The target is an archaeal lipoate--protein ligase.

Target sequence: MTGNARLKVPGGKMIEAEVELEGKLIRYVRITGDFYFHPEEELEELEETLKGAPIHALYELVEKFLKEKKVTLVGIDAKDIVKVILNAAGQRD

Starting minibinder: SEEEYFEEFKESVKDMLELLEELEKKDVSPEIKKNVKKEKKIAKKLIKLNKEEADELADKMEKNPGKHHGPVYNLLRKYWWKRRRQ

Every structure and outcome here comes from a computed prediction of the interface, not from measurement.

With the starting design as the baseline, what does N35I+K78I do to the binder?

Result: The variant underperforms in silico and is dropped. In the baseline, binder N35 on helix 2 hydrogen-bonds to target Y36 and H38, while K78 on helix 4 only grazes target E16. An isoleucine side chain cannot form hydrogen bonds, which may be the cost. However, the variant cannot be placed reliably on the target, so its contacts are unknown.

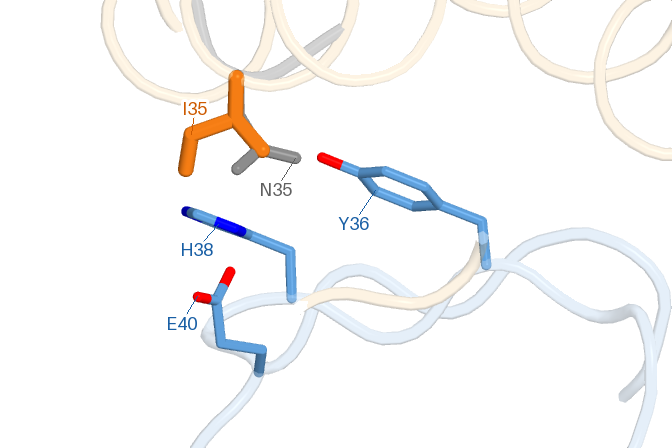
N35I laid onto the earlier design's pose, with the old side chain in gray, the new one in orange and target Y36, H38 and E40 in blue. These views use one predicted model apiece and draw its polar contacts as dashes; the text follows the consensus of the predictions, so the two can differ.

What happens with N74R, on helix 4?

Result: It outperforms the baseline in silico by a wide margin and takes its place. Binder N74 has no consistent partner. Arginine packs against target T32, F35 and L43, hydrogen-bonds to the backbone of G33 and F35, and forms a salt bridge with E40. Its long reach and positively charged tip, which can donate several hydrogen bonds, probably explain the gain. New contacts also appear elsewhere, including a hydrogen bond from binder E31 to target H38.

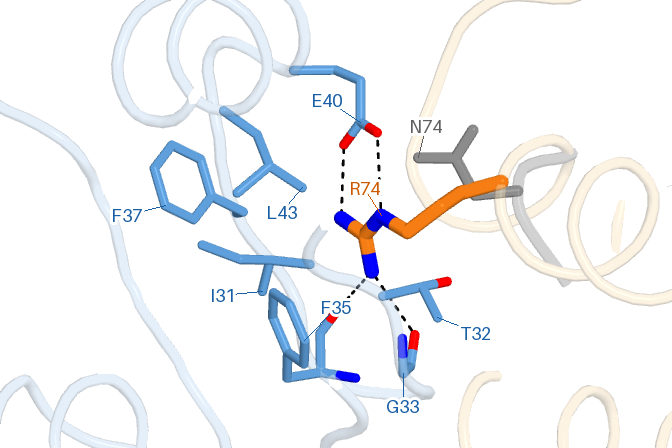
N74R with target T32, G33, F35, E40 and L43.

How does L23I+P71N fare?

Result: This pair outperforms the baseline in silico, and both replacements are carried forward. On helix 1, binder I23 rests against target Y36 and V74, as leucine does. On helix 4, N71 keeps proline's contacts with target Y36 and E40, and adds both packing against F37 and a hydrogen bond to its backbone. That bond, which proline's side chain cannot make, is a plausible contributor, but the two effects are not separated.

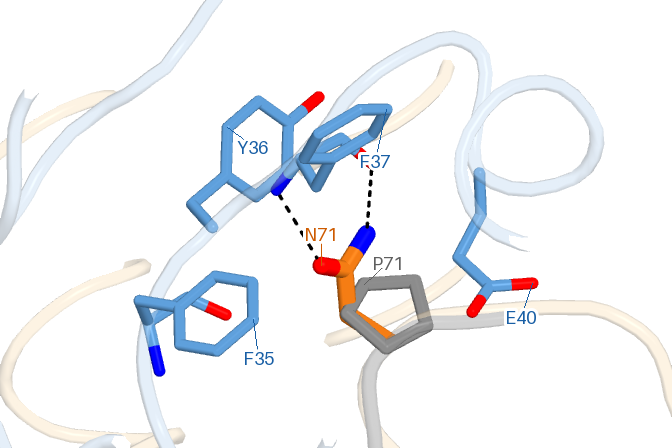
P71N with target F35, Y36, F37 and E40.

What comes of two hydrophobic replacements on helix 4, N71L+K78F?

Result: In silico, the variant underperforms, so the baseline stands. Binder L71 still touches target Y36, F37 and E40 but loses the hydrogen bond to the F37 backbone. Binder F78 lies against target E16, R30 and T32, giving up lysine's salt bridge with E16. Nonpolar contact seems not to repay the lost polar interactions, though either replacement could be responsible.

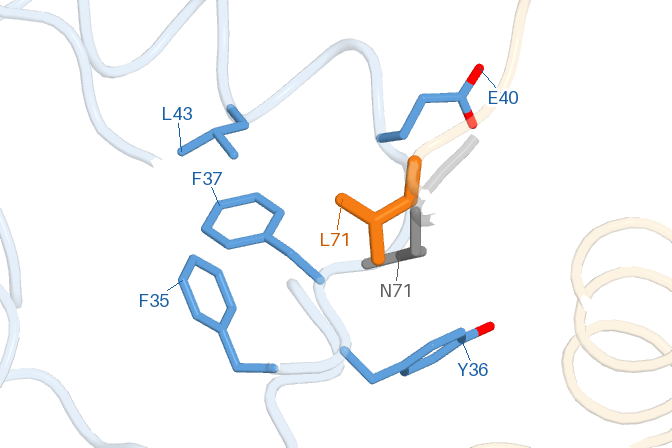
N71L with target F35, Y36, F37, E40 and L43.

What is the effect of R74N+W81R?

Result: The combination underperforms in silico and is set aside. Returning binder position 74 to asparagine removes its packing, its bonds to the target backbone and its salt bridge with target E40. Further along helix 4, R81 touches target R30 as tryptophan does, but brings like charges together. Given the effect of N74R alone, losing that arginine is the likelier cause.

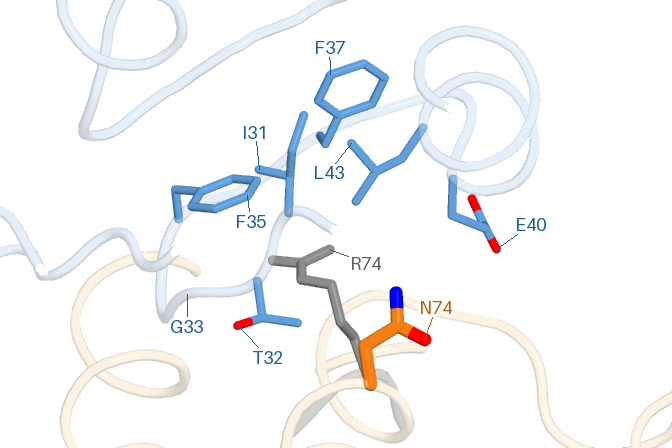
R74N with target T32, G33, F35, E40 and L43.

How does K78R+W81M compare with the baseline?

Result: The two are about level in silico, and the baseline is retained. Binder R78 repeats what lysine does, pairing with target E16 and touching T32 while sitting near the positive R6. Binder M81 takes over tryptophan's contact with target R30. The unchanged partners are consistent with the similar outcome.

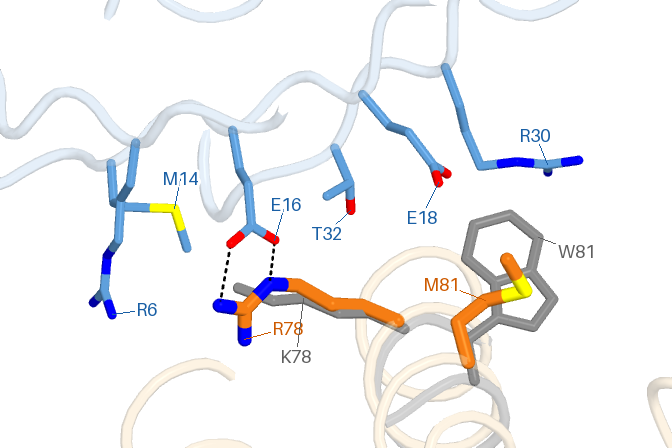
K78R+W81M with target R6, E16, R30 and T32.

What follows from N35S+R74E?

Result: The variant underperforms heavily in silico and is discarded. Binder S35 preserves asparagine's hydrogen bond to target Y36 and its contact with H38, and adds a hydrogen bond to H38. Binder E74 loses all of arginine's contacts and puts a negative charge near target E44. The charge reversal is the more likely cause, since glutamate can neither pair with target E40 nor donate hydrogen bonds to backbone carbonyls.

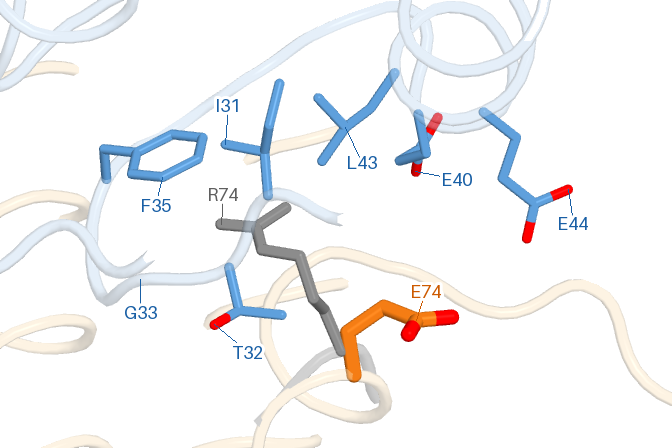
R74E with target T32, G33, F35, E40, L43 and E44.

What does a larger side chain on helix 1, L19W, do?

Result: It underperforms by a large margin in silico, so leucine stays. Binder L19 nestles among target K13, F35, Y36 and V74. Tryptophan keeps K13 and V74 and reaches G75, but leaves both aromatic residues. Binder D15 also loses its backbone hydrogen bond with target K13, and binder M16 its contact with target F35. The bulky ring appears to fit poorly and to disturb its neighbours.

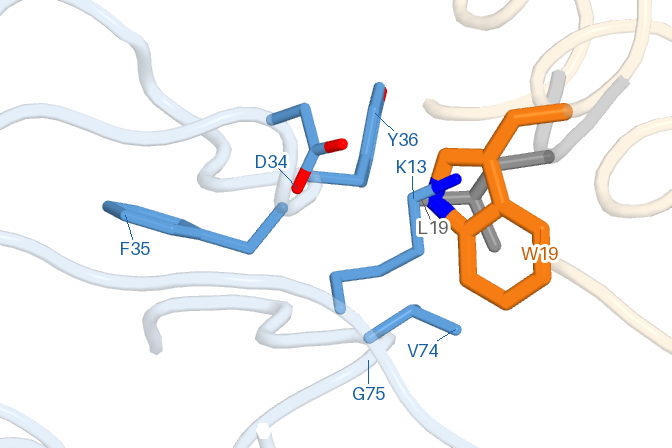
L19W with target K13, F35, Y36, V74 and G75.

What about L19Q+L75F?

Result: In silico, this pair falls far below the baseline and is not kept. Binder Q19 touches target K13 and hydrogen-bonds to the backbone of D34 and Y36, but no longer packs against F35, Y36 or V74. Binder D15 and M16 lose the same contacts as with L19W. On helix 4, F75 touches target D34, as leucine does. The new hydrogen bonds seem a poor trade for hydrophobic packing, although F75 may share the blame.

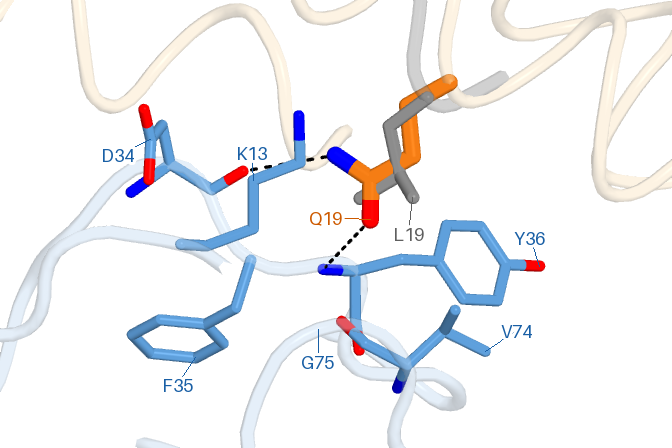
L19Q with target K13, D34, F35, Y36 and V74.

How does the more conservative L19M fare?

Result: Methionine underperforms leucine in silico, leaving the baseline unchanged. Binder M19 reaches the same target residues, K13, F35, Y36 and V74, although neighbouring binder M16 loses contact with target F35. The contacts explain this only partly. Leucine's branched shape may suit the site better than a flexible, unbranched chain.

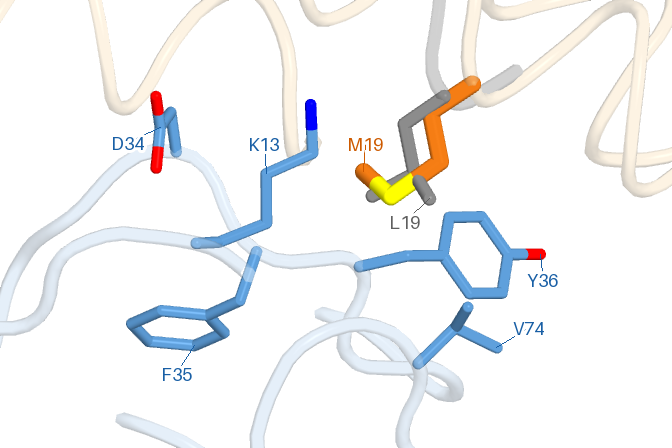
L19M with target K13, F35, Y36 and V74.

What happens with I23L+N71Q?

Result: The variant underperforms in silico, and I23 and N71 remain. Binder position 23 contacts target Y36 and V74 either way. Binder Q71 keeps the hydrogen bond to the target F37 backbone but exchanges packing against E40 for a backbone hydrogen bond, while binder R74 loses its salt bridge with that glutamate. The longer amide may unsettle this arrangement, though an effect of I23L cannot be excluded.

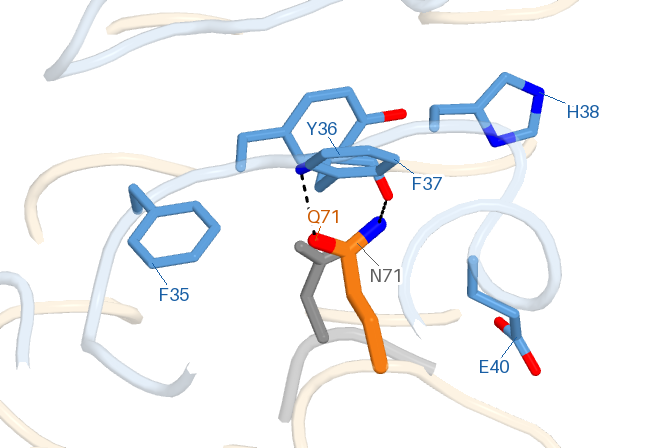
N71Q with target Y36, F37, H38 and E40.

What do two aromatic replacements, N71Y+R74F, bring?

Result: Together they underperform greatly in silico, and neither is adopted. Binder Y71 gives up the bond to the target F37 backbone and takes on some of arginine's former partners, bonding to the G33 backbone and touching F35 and L43. Binder F74 lies against target E40, L43 and E44, with no charge to complement the two acids. The rings apparently cannot stand in for the polar network of asparagine and arginine.

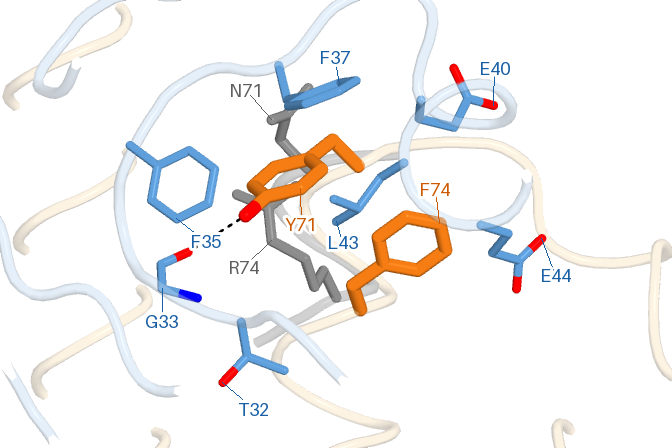
N71Y+R74F with target G33, F35, F37, E40, L43 and E44.

And N71V+R74N, at the same positions?

Result: This variant also underperforms by a wide margin in silico and is dropped. Binder V71 only brushes target Y36, F37 and E40, and binder N74 hardly reaches target E40. Both positions lose their hydrogen bonds to the target backbone, and the salt bridge goes too. These side chains probably leave this stretch of helix 4 with little to hold it against the target.

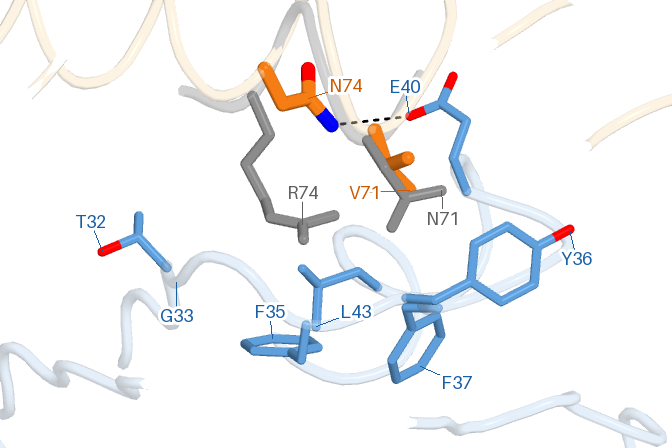
N71V+R74N with target G33, F35, Y36, F37 and E40.

What does I23K do on helix 1?

Result: Lysine strongly underperforms isoleucine in silico, so the baseline holds. Binder K23 keeps contact with target V74 but loses Y36, and the salt bridge between binder R74 and target E40 disappears as well. Isoleucine and leucine both reach Y36, suggesting that this patch suits a nonpolar side chain and accommodates a charge poorly.

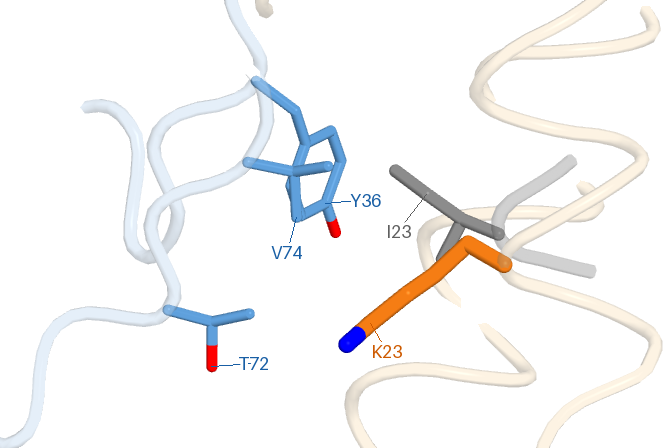
I23K with target Y36, T72 and V74.

How does E39F+K82R compare?

Result: It underperforms the baseline in silico and is not carried forward. On helix 2, binder E39 has no stable partner, whereas F39 leans on target E40, which loses its salt bridge with binder R74. On helix 4, K82 pairs with target E16, whereas R82 lacks that pairing and sits near the positive target R6. Binder N35 gains contacts, but the lost charge pairs may outweigh them.

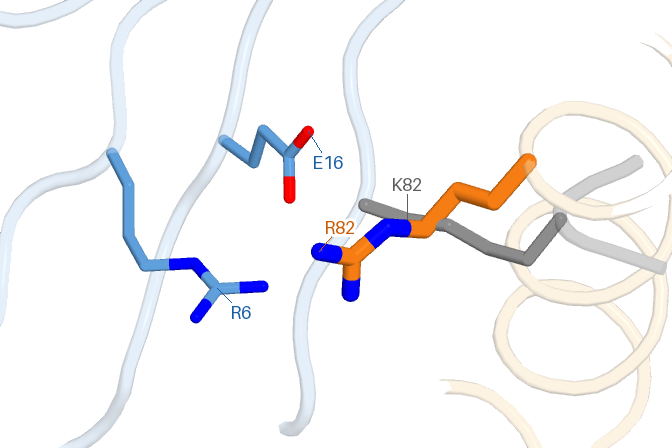
K82R with target R6 and E16.

What is the effect of K78R+W81R?

Result: The variant outperforms the baseline in silico and replaces it. Binder R78 keeps lysine's salt bridge with target E16, its contact with T32 and its proximity to R6. Binder R81 touches target R30, as tryptophan does, despite their like charges. The earlier K78R+W81M differs only at position 81 and merely draws level, which points to R81 as helpful alongside R78. The contacts do not explain why.

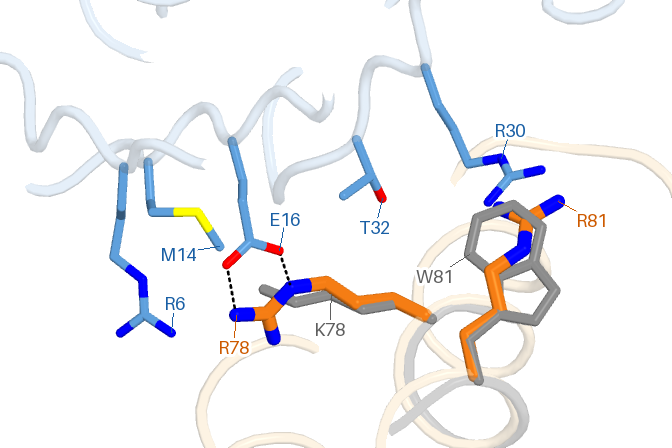
K78R+W81R with target R6, E16, R30 and T32.

What comes of H69R+R74F?

Result: In silico, the pair underperforms severely and is rejected. Binder position 69, in a loop, makes only glancing contact, with target E41 as histidine and with E40 and E41 as arginine. Binder F74 touches target E40 and L43 and has a backbone hydrogen bond with T32, but lacks arginine's salt bridge and its bonds to G33 and F35. Those losses probably dominate, even though binder K38 now pairs with target E40.

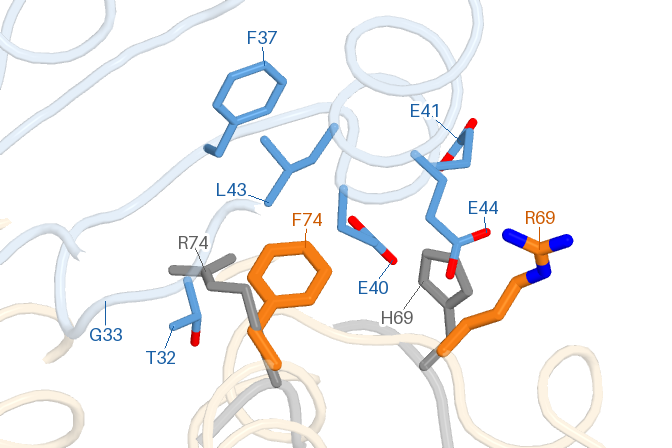
H69R+R74F with target T32, G33, E40, E41 and L43.

What does N71L do by itself?

Result: It underperforms by a large margin in silico, and asparagine is retained. Binder L71 touches only target Y36, losing the packing against F37 and E40 and the hydrogen bond to the F37 backbone. With no second replacement involved, the effect belongs to position 71. Leucine is close to asparagine in size, so the polar amide is probably what matters.

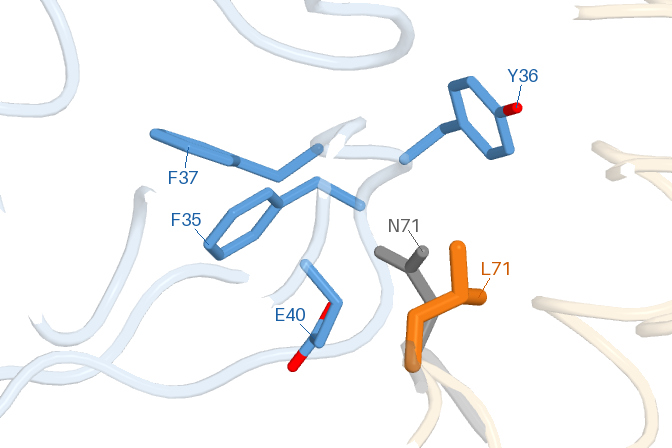
N71L with target F35, Y36, F37 and E40.

How does S12A+D15M, on helix 1, fare?

Result: It roughly matches the baseline in silico and is not adopted. Binder position 12 only skims target D34 as either residue. Binder M15 keeps the backbone hydrogen bond with target K13 and the contact with D34, while removing a negative charge beside that aspartate. Relieving this apparent repulsion brings no evident benefit in this pair.

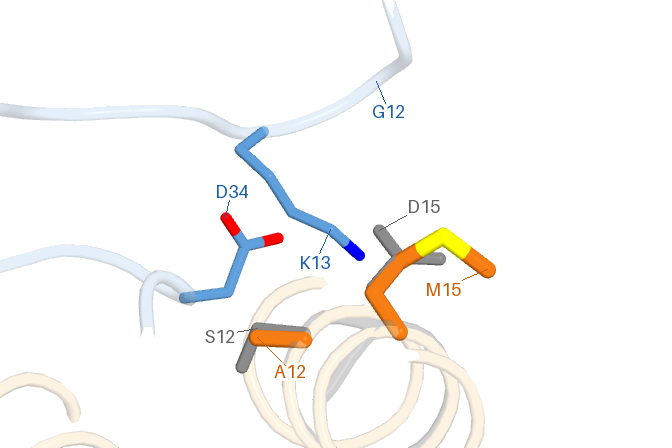
S12A+D15M with target G12, K13 and D34.

The best design overall carries L23I+P71N+N74R+K78R+W81R. It far outperforms the starting design in silico, and its interface is predicted with confidence.

Final sequence: SEEEYFEEFKESVKDMLELLEEIEKKDVSPEIKKNVKKEKKIAKKLIKLNKEEADELADKMEKNPGKHHGNVYRLLRRYWRKRRRQ

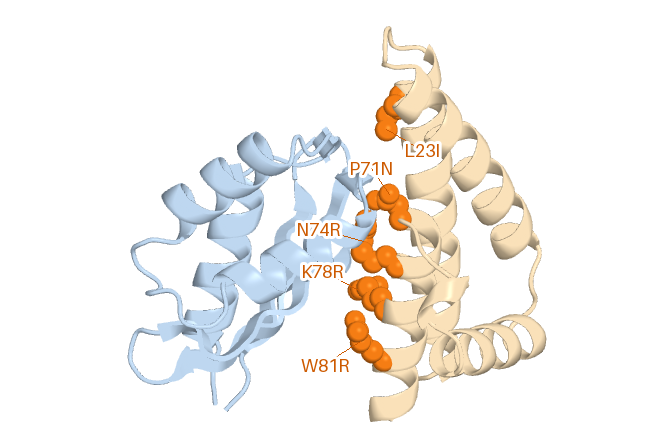
The whole final complex, with the target in pale blue, the binder in pale orange and the side chains that differ from the start as orange spheres.

The predictions favor a binder that engages the target from T32 to E40 with both polar and hydrophobic contacts. The clearest preference is for arginine at binder position 74, which bonds to the backbone of target G33 and F35 and pairs with E40. Every variant that removes it underperforms in silico. At binder position 71, they favor asparagine, whose short amide reaches the target F37 backbone while leaving the R74 salt bridge intact.

On helix 1, the predictions favor medium-sized, branched hydrophobic side chains: leucine at 19, against target K13, F35, Y36 and V74, and isoleucine at 23, against Y36 and V74, although its advantage over leucine is never isolated. On helix 4, they favor keeping the positive residues at 78 and 82 that pair with target E16, and adding R81 alongside R78, though this evidence comes from paired replacements.

The changes to avoid for predicted binding are tryptophan, methionine and probably polar residues at binder position 19, lysine at 23, hydrophobic residues at 71, and short, acidic or aromatic residues at 74. Replacements elsewhere that cost binder R74 its salt bridge with target E40 also deserve caution.